# Nanobody contacts with glycerol dehydratase

The target is glycerol dehydratase from Vagococcus carniphilus.

Target sequence: MRVMVDLFVKPVIMFSYTKEVNQEIIQPILNGLEEEGIPFLLEEKEIMNINAEAYVGAVASSLQVGICCDEEMIVIHHKNLKEDEPYMMLTRYQTRPKEQLKNFGANAARLVKGIPFKVIE

Starting nanobody, numbered sequentially: QVQLQESGGGLVQPGGSLRLSCAASGSTFRIRAMGWYRQAPGKQREPVAISNRGLPDYYAEPVKGRFTISRDNAQNKVYLQMNSLKPEDTAVYYCWLYLASDSSTSWGQGTQVTVSS

Every structure and binding outcome here is computed, and none comes from an experiment.

## CDR3 and the target strand

The first mutant is S103E/T105F. Binder S103 hydrogen-bonds to the backbone of target M89 and rests on L90, while binder T105 touches target V119. For binding, the pair is predicted to be beneficial. E103 hydrogen-bonds to target T91 and forms a salt bridge with R96, and F105 spreads across target F117, V119 and I120. Charge pairing and wider hydrophobic contact could each contribute. This mutant becomes the reference, the best design so far, on which further mutations are made.

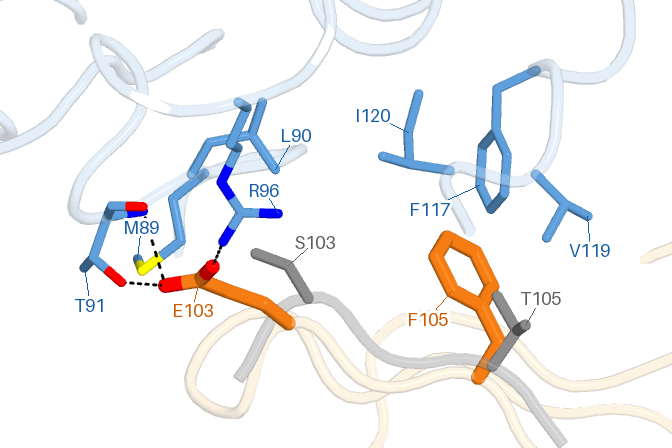
S103E/T105F near target T91, R96, F117 and V119, with old side chains gray, new ones orange and target residues blue. Only one of the repeated predictions is pictured each time, with dashes for its possible hydrogen bonds; the discussion ignores those that don't recur across predictions.

## CDR2 and its surroundings

R53L replaces a CDR2 arginine that forms a salt bridge with target E85. The modelled interaction keeps the strength of the reference. L53 only grazes target L81, and binder R30 also loses its bridge to E85, while binder R32 and N52 gain hydrogen bonds to target Y87. The bridges seem dispensable or compensated for. The mutation is not kept.

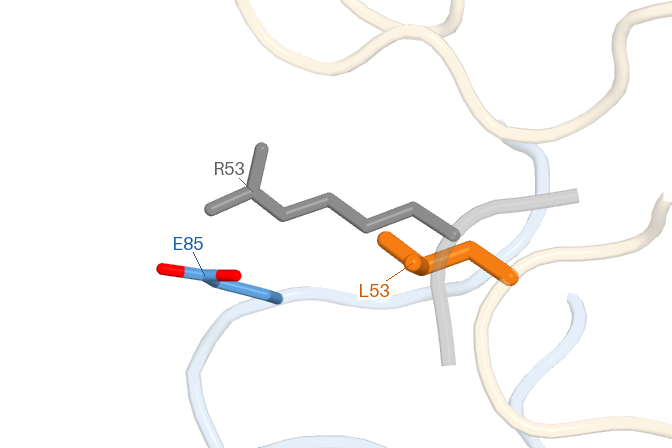
R53L beside target E85.

Next comes G54F/L55F/Y58V/Y98H. In CDR2, G54 brushes target N80 and L81, L55 lies against H78, L81 and Y87, and Y58 covers I115 and P116. In CDR3, Y98 contacts target M88 and F117. The predicted verdict is strongly destabilizing. No reliable bound structure emerges, so crowding at 54 and 55 or lost packing at 58 and 98 are only possibilities. The reference stands.

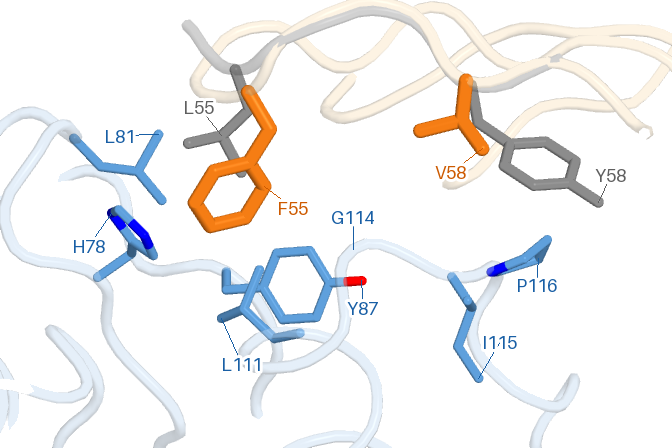
L55F and Y58V overlaid on the reference pose, near target H78, Y87, I115 and P116.

G54D/L55I changes just the glycine near target N80 and the leucine against target H78, L81 and Y87. When it is introduced, the predicted complex is far weaker, and the nanobody has no dependable placement. The loop may need glycine's flexibility or leucine's shape, since isoleucine is similarly hydrophobic but branches closer to the backbone. Both mutations are dropped.

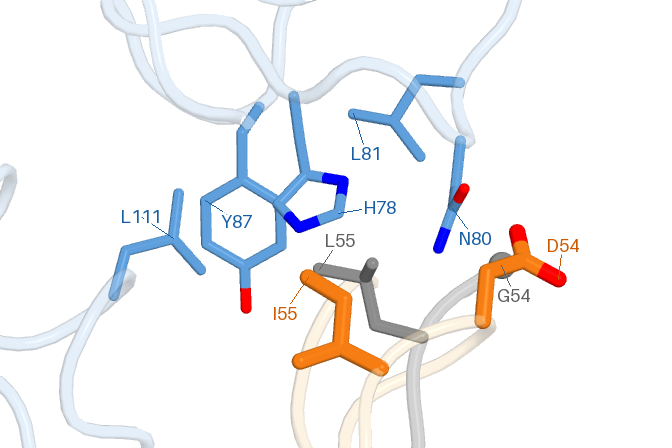
G54D/L55I near target H78, N80, L81 and Y87.

N52F replaces a CDR2 asparagine that scarcely reaches target Y87. Following this mutation, the binder is expected to hold the target much more tightly. F52 settles on target G114, I115 and F117, and binder R32 and R53 gain hydrogen bonds with Y87, although binder W96 leaves F117. The ring probably covers a nonpolar patch that the small, polar asparagine left unused. This mutant becomes the reference.

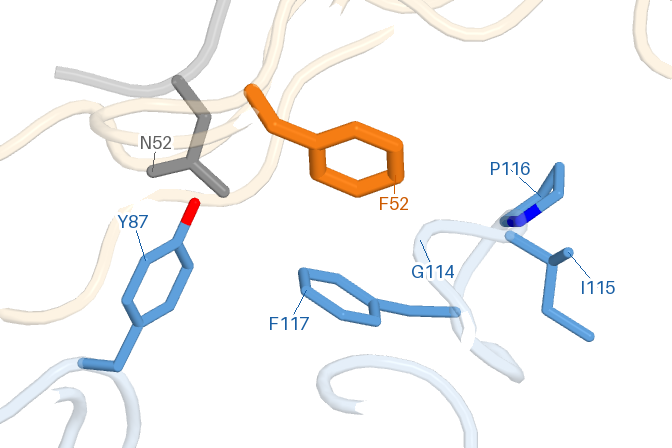
N52F with target Y87, G114, I115 and F117.

## Around target Y87, M88 and P116

Y98F removes the hydroxyl from a CDR3 ring that now rests on target M88. In the model, it seems inconsequential for binding. F98 touches target M88 and F117, and binder A100 and D102 gain hydrogen bonds to target M89 and T91, respectively, while binder R32 loses some of its own. The hydroxyl appears unnecessary, and the reference is unchanged.

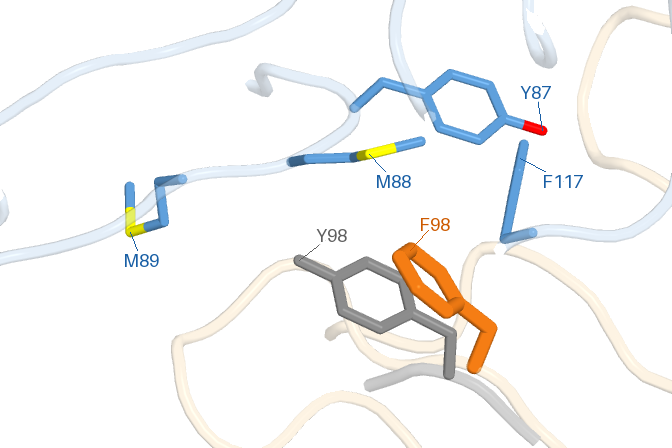
Y98F beside target M88 and F117.

R53L returns in the new background, where the arginine lies on target L81 and Y87 and its backbone hydrogen-bonds to Y87. Its predicted effect on binding is negligible. L53 preserves the L81 contact and the backbone bond, neither of which needs a positive charge. The reference keeps R53.

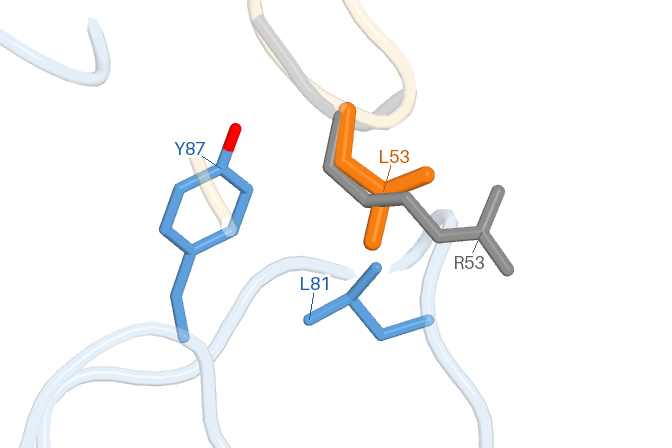
R53L beside target L81 and Y87.

Y58W enlarges the CDR2 ring that covers target I115 and P116. The computed interaction is about as strong as that of the reference. Tryptophan touches the same residues, so its extra area apparently finds little more to bury. Y58 stays.

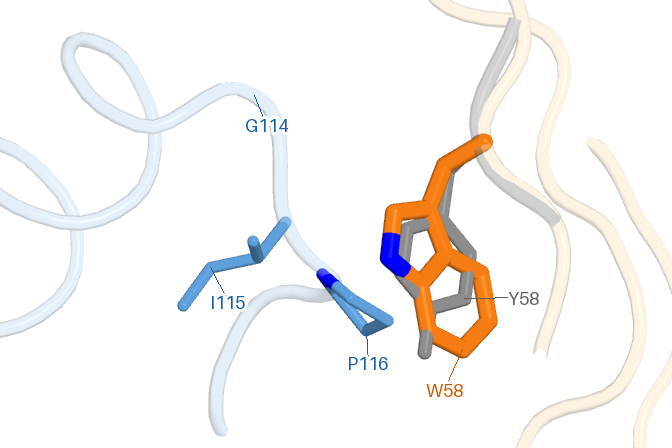
Y58W over target I115 and P116.

L55D puts a carboxylate where the binder's leucine now meets target H78, Y87 and L111. The mutation is predicted to be severely destabilizing, and no credible complex forms. Burying a charge against this largely nonpolar surface would cost hydration and sacrifice the leucine's packing. This single mutation shows that position 55 is sensitive, which may also bear on the earlier mutants with phenylalanine or isoleucine there. L55 stays.

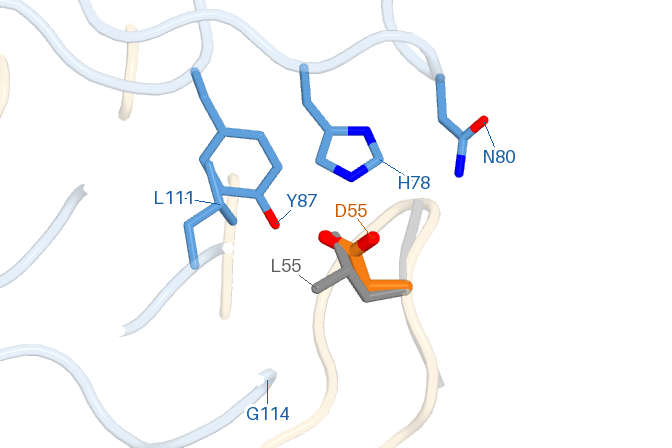
L55D overlaid on the reference pose, near target H78, Y87 and L111.

## CDR1 and the neighboring loops

R32A/R53K/Y58I/F105W spans all the CDRs. R32, in CDR1, lies on target L81 and Y87 and hydrogen-bonds to the backbone of E85, P86 and Y87. Binder R53 touches target L81 and Y87, Y58 covers I115 and P116, and F105 contacts F117, V119 and I120. With these mutations, the modelled complex is much weaker and has no trustworthy geometry. Alanine cannot make arginine's side-chain hydrogen bonds, a plausible cause that is not isolated here. The reference stands.

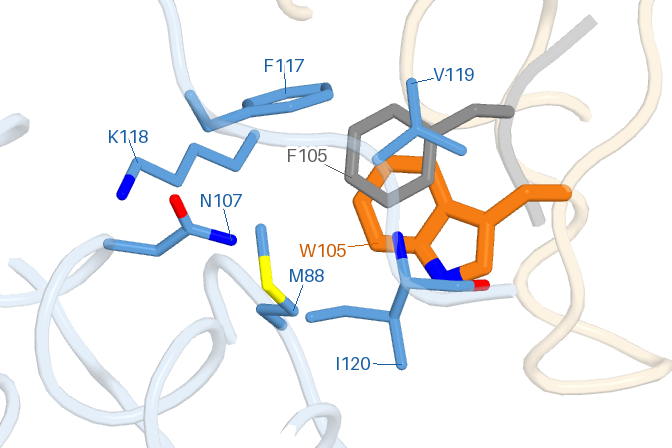
F105W near target F117, V119 and I120.

In A33M/F52I/Y98R/F105L, the starting points are a CDR1 alanine that just reaches target F117 and the binder's rings: F52 on target G114, I115 and F117, Y98 on M88, and F105 on F117, V119 and I120. This mutant is expected to bind less tightly. The nanobody shifts, M33 and I52 land on target Y87, R98 hydrogen-bonds to that residue's backbone, and L105 retains only F117. Reduced aromatic coverage is a likely reason, though no single mutation can be blamed. None is kept.

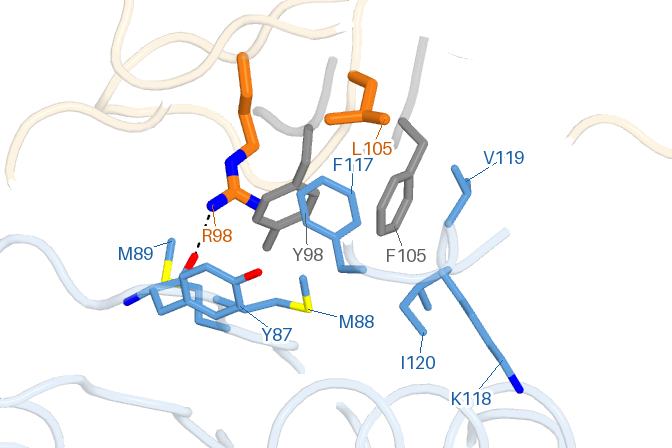
Y98R and F105L near target Y87, M88, F117 and V119.

R53L/Y98F/S101E/E103A revisits binder R53, on target L81 and Y87, and Y98, on target M88. In CDR3, S101 has no stable partner, while E103 lies along target M89 to T91, hydrogen-bonding to T91 and pairing with R96. The combination appears favorable to predicted binding.

L53 keeps target L81, F98 adds F117, and E101 only skims M89. A103 tucks against target M88 and F104. Binder A100, D102 and A103 all make backbone-to-backbone hydrogen bonds with target M89, and D102 now serves T91 and R96. The small alanine may let CDR3 lie closer to the strand. R53L and Y98F were each neutral alone, which points to positions 101 and 103 or to a joint effect. The whole set enters the reference.

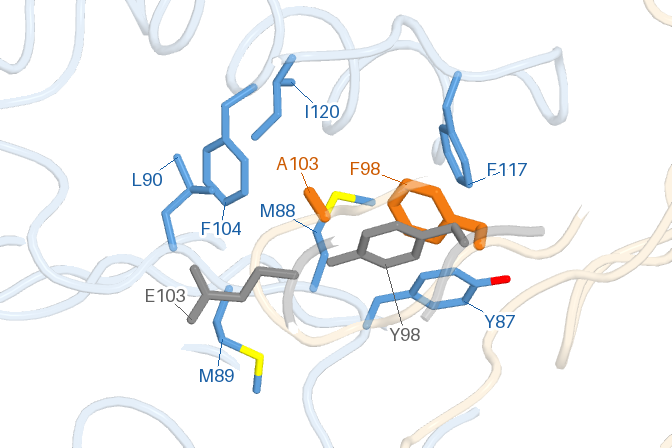
Y98F and E103A near target M88, M89, F104 and F117.

R32V/F52W/F98L/A100L alters the binder's arginine, which now forms a salt bridge with target E85 besides its contacts with L81, P86 and Y87. It also changes F52 on target G114, I115 and F117, F98 on M88 and F117, and A100 on M89. For binding, the set is predicted to be very harmful. V32 retains only packing on target Y87, whereas W52, L98 and L100 keep their predecessors' partners, and L100 adds P86 and M88. The lost arginine network is the most visible explanation, although the others may fit less well. The reference stands.

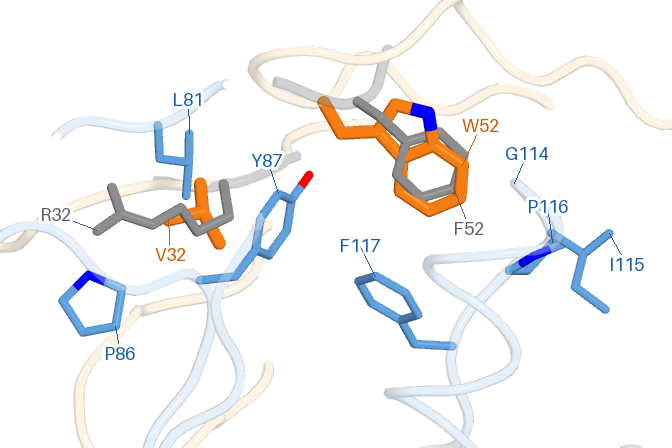
R32V and F52W near target L81, Y87, I115 and F117.

F52D/L53I/F98Y/A100G changes the binder's ring on target G114, I115 and F117, its leucine on L81, its ring on M88 and F117, and its alanine on M89. The modelled interaction loses much of the reference's strength. D52 leaves the hydrophobic patch to hydrogen-bond with target Y87, I53 hardly reaches L81, and G100 keeps only the backbone bond. Y98 retains its partners, but binder R32 loses its salt bridge. Uncovering the patch probably matters, given the earlier effect of N52F. These mutations are discarded.

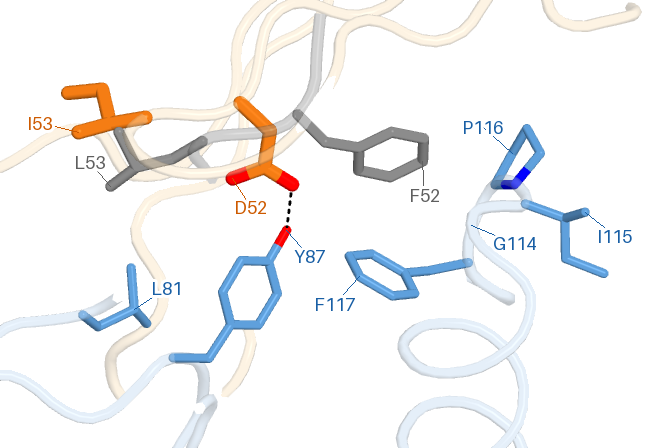
F52D and L53I near target L81, Y87, I115 and F117.

R32M/I50Y replaces the arginine bonded to target E85, P86 and Y87, together with a CDR2 isoleucine on target P116. The computed verdict is destabilizing. M32 still lies on target L81 and Y87 and keeps its own backbone bond, but loses the side-chain hydrogen bonds and salt bridge. Y50 stays on P116 and adds a hydrogen bond to the backbone of target F117. Methionine seems to reproduce arginine's packing without its polar role, though Y50 could share responsibility. Neither is kept.

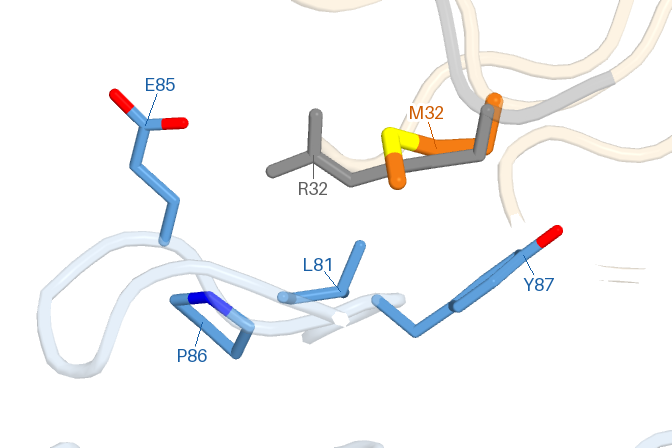
R32M near target L81, E85, P86 and Y87.

R32P/I50K/A100V/D102F changes that same arginine and isoleucine, plus binder A100 on target M89 and binder D102, which bonds to target M89, T91 and R96. When these mutations are introduced, the predicted complex is far weaker, with no convincing binding mode. Proline and phenylalanine cannot supply the charged contacts, and lysine brings charge to a nonpolar site, so several causes are plausible. The reference is retained.

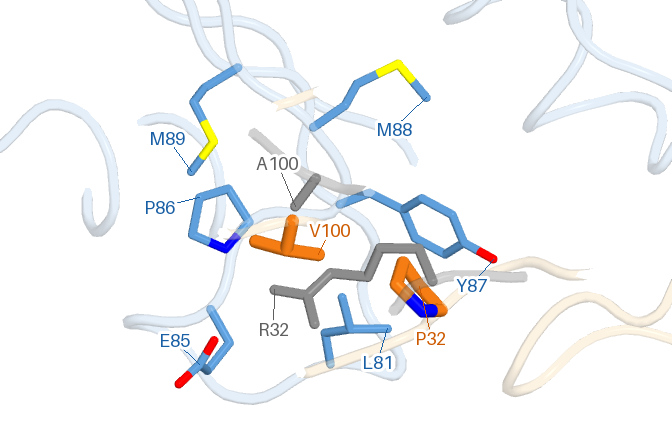
R32P and A100V overlaid on the reference pose, near target E85, P86, Y87 and M89.

## What the target wants

The best design carries N52F/R53L/Y98F/S101E/S103A/T105F. It has a confidently modelled interface and is predicted to bind far better than the starting nanobody.

Final sequence: QVQLQESGGGLVQPGGSLRLSCAASGSTFRIRAMGWYRQAPGKQREPVAISFLGLPDYYAEPVKGRFTISRDNAQNKVYLQMNSLKPEDTAVYYCWLFLAEDASFSWGQGTQVTVSS

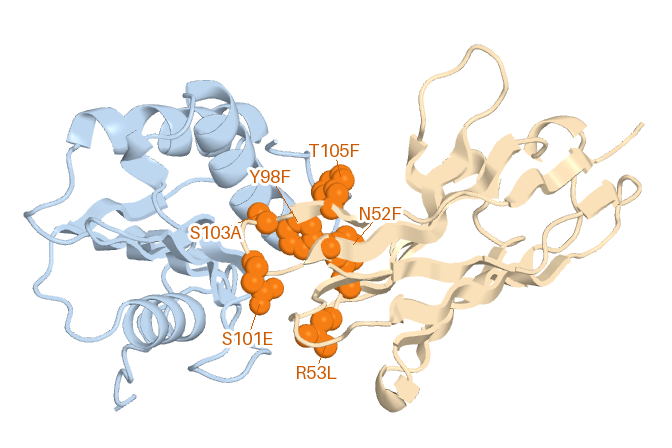
The final complex, with the target pale blue, the binder pale orange and side chains that differ from the start as orange spheres.

The predictions favor aromatic cover for the target's hydrophobic stretch from G114 to V119. Phenylalanine at binder position 52 has the clearest support, and F105 extends the coverage. Position 58 accepts tyrosine or tryptophan, and position 98 tyrosine or phenylalanine. Binder L55 suits the site by target H78 and L111, while position 53 tolerates arginine or leucine.

The favored polar contacts are specific. Binder R32 engages target E85 and the backbone of P86 and Y87. CDR3 pairs its backbone with target M89, with alanines at 100 and 103, and an acidic side chain, here D102, meets target T91 and R96.

The predictions argue against aspartate at binder position 55. With less certainty, because these mutations come only in groups, they also argue against replacing R32 or G54, other substitutions of L55, and giving up the ring at 52.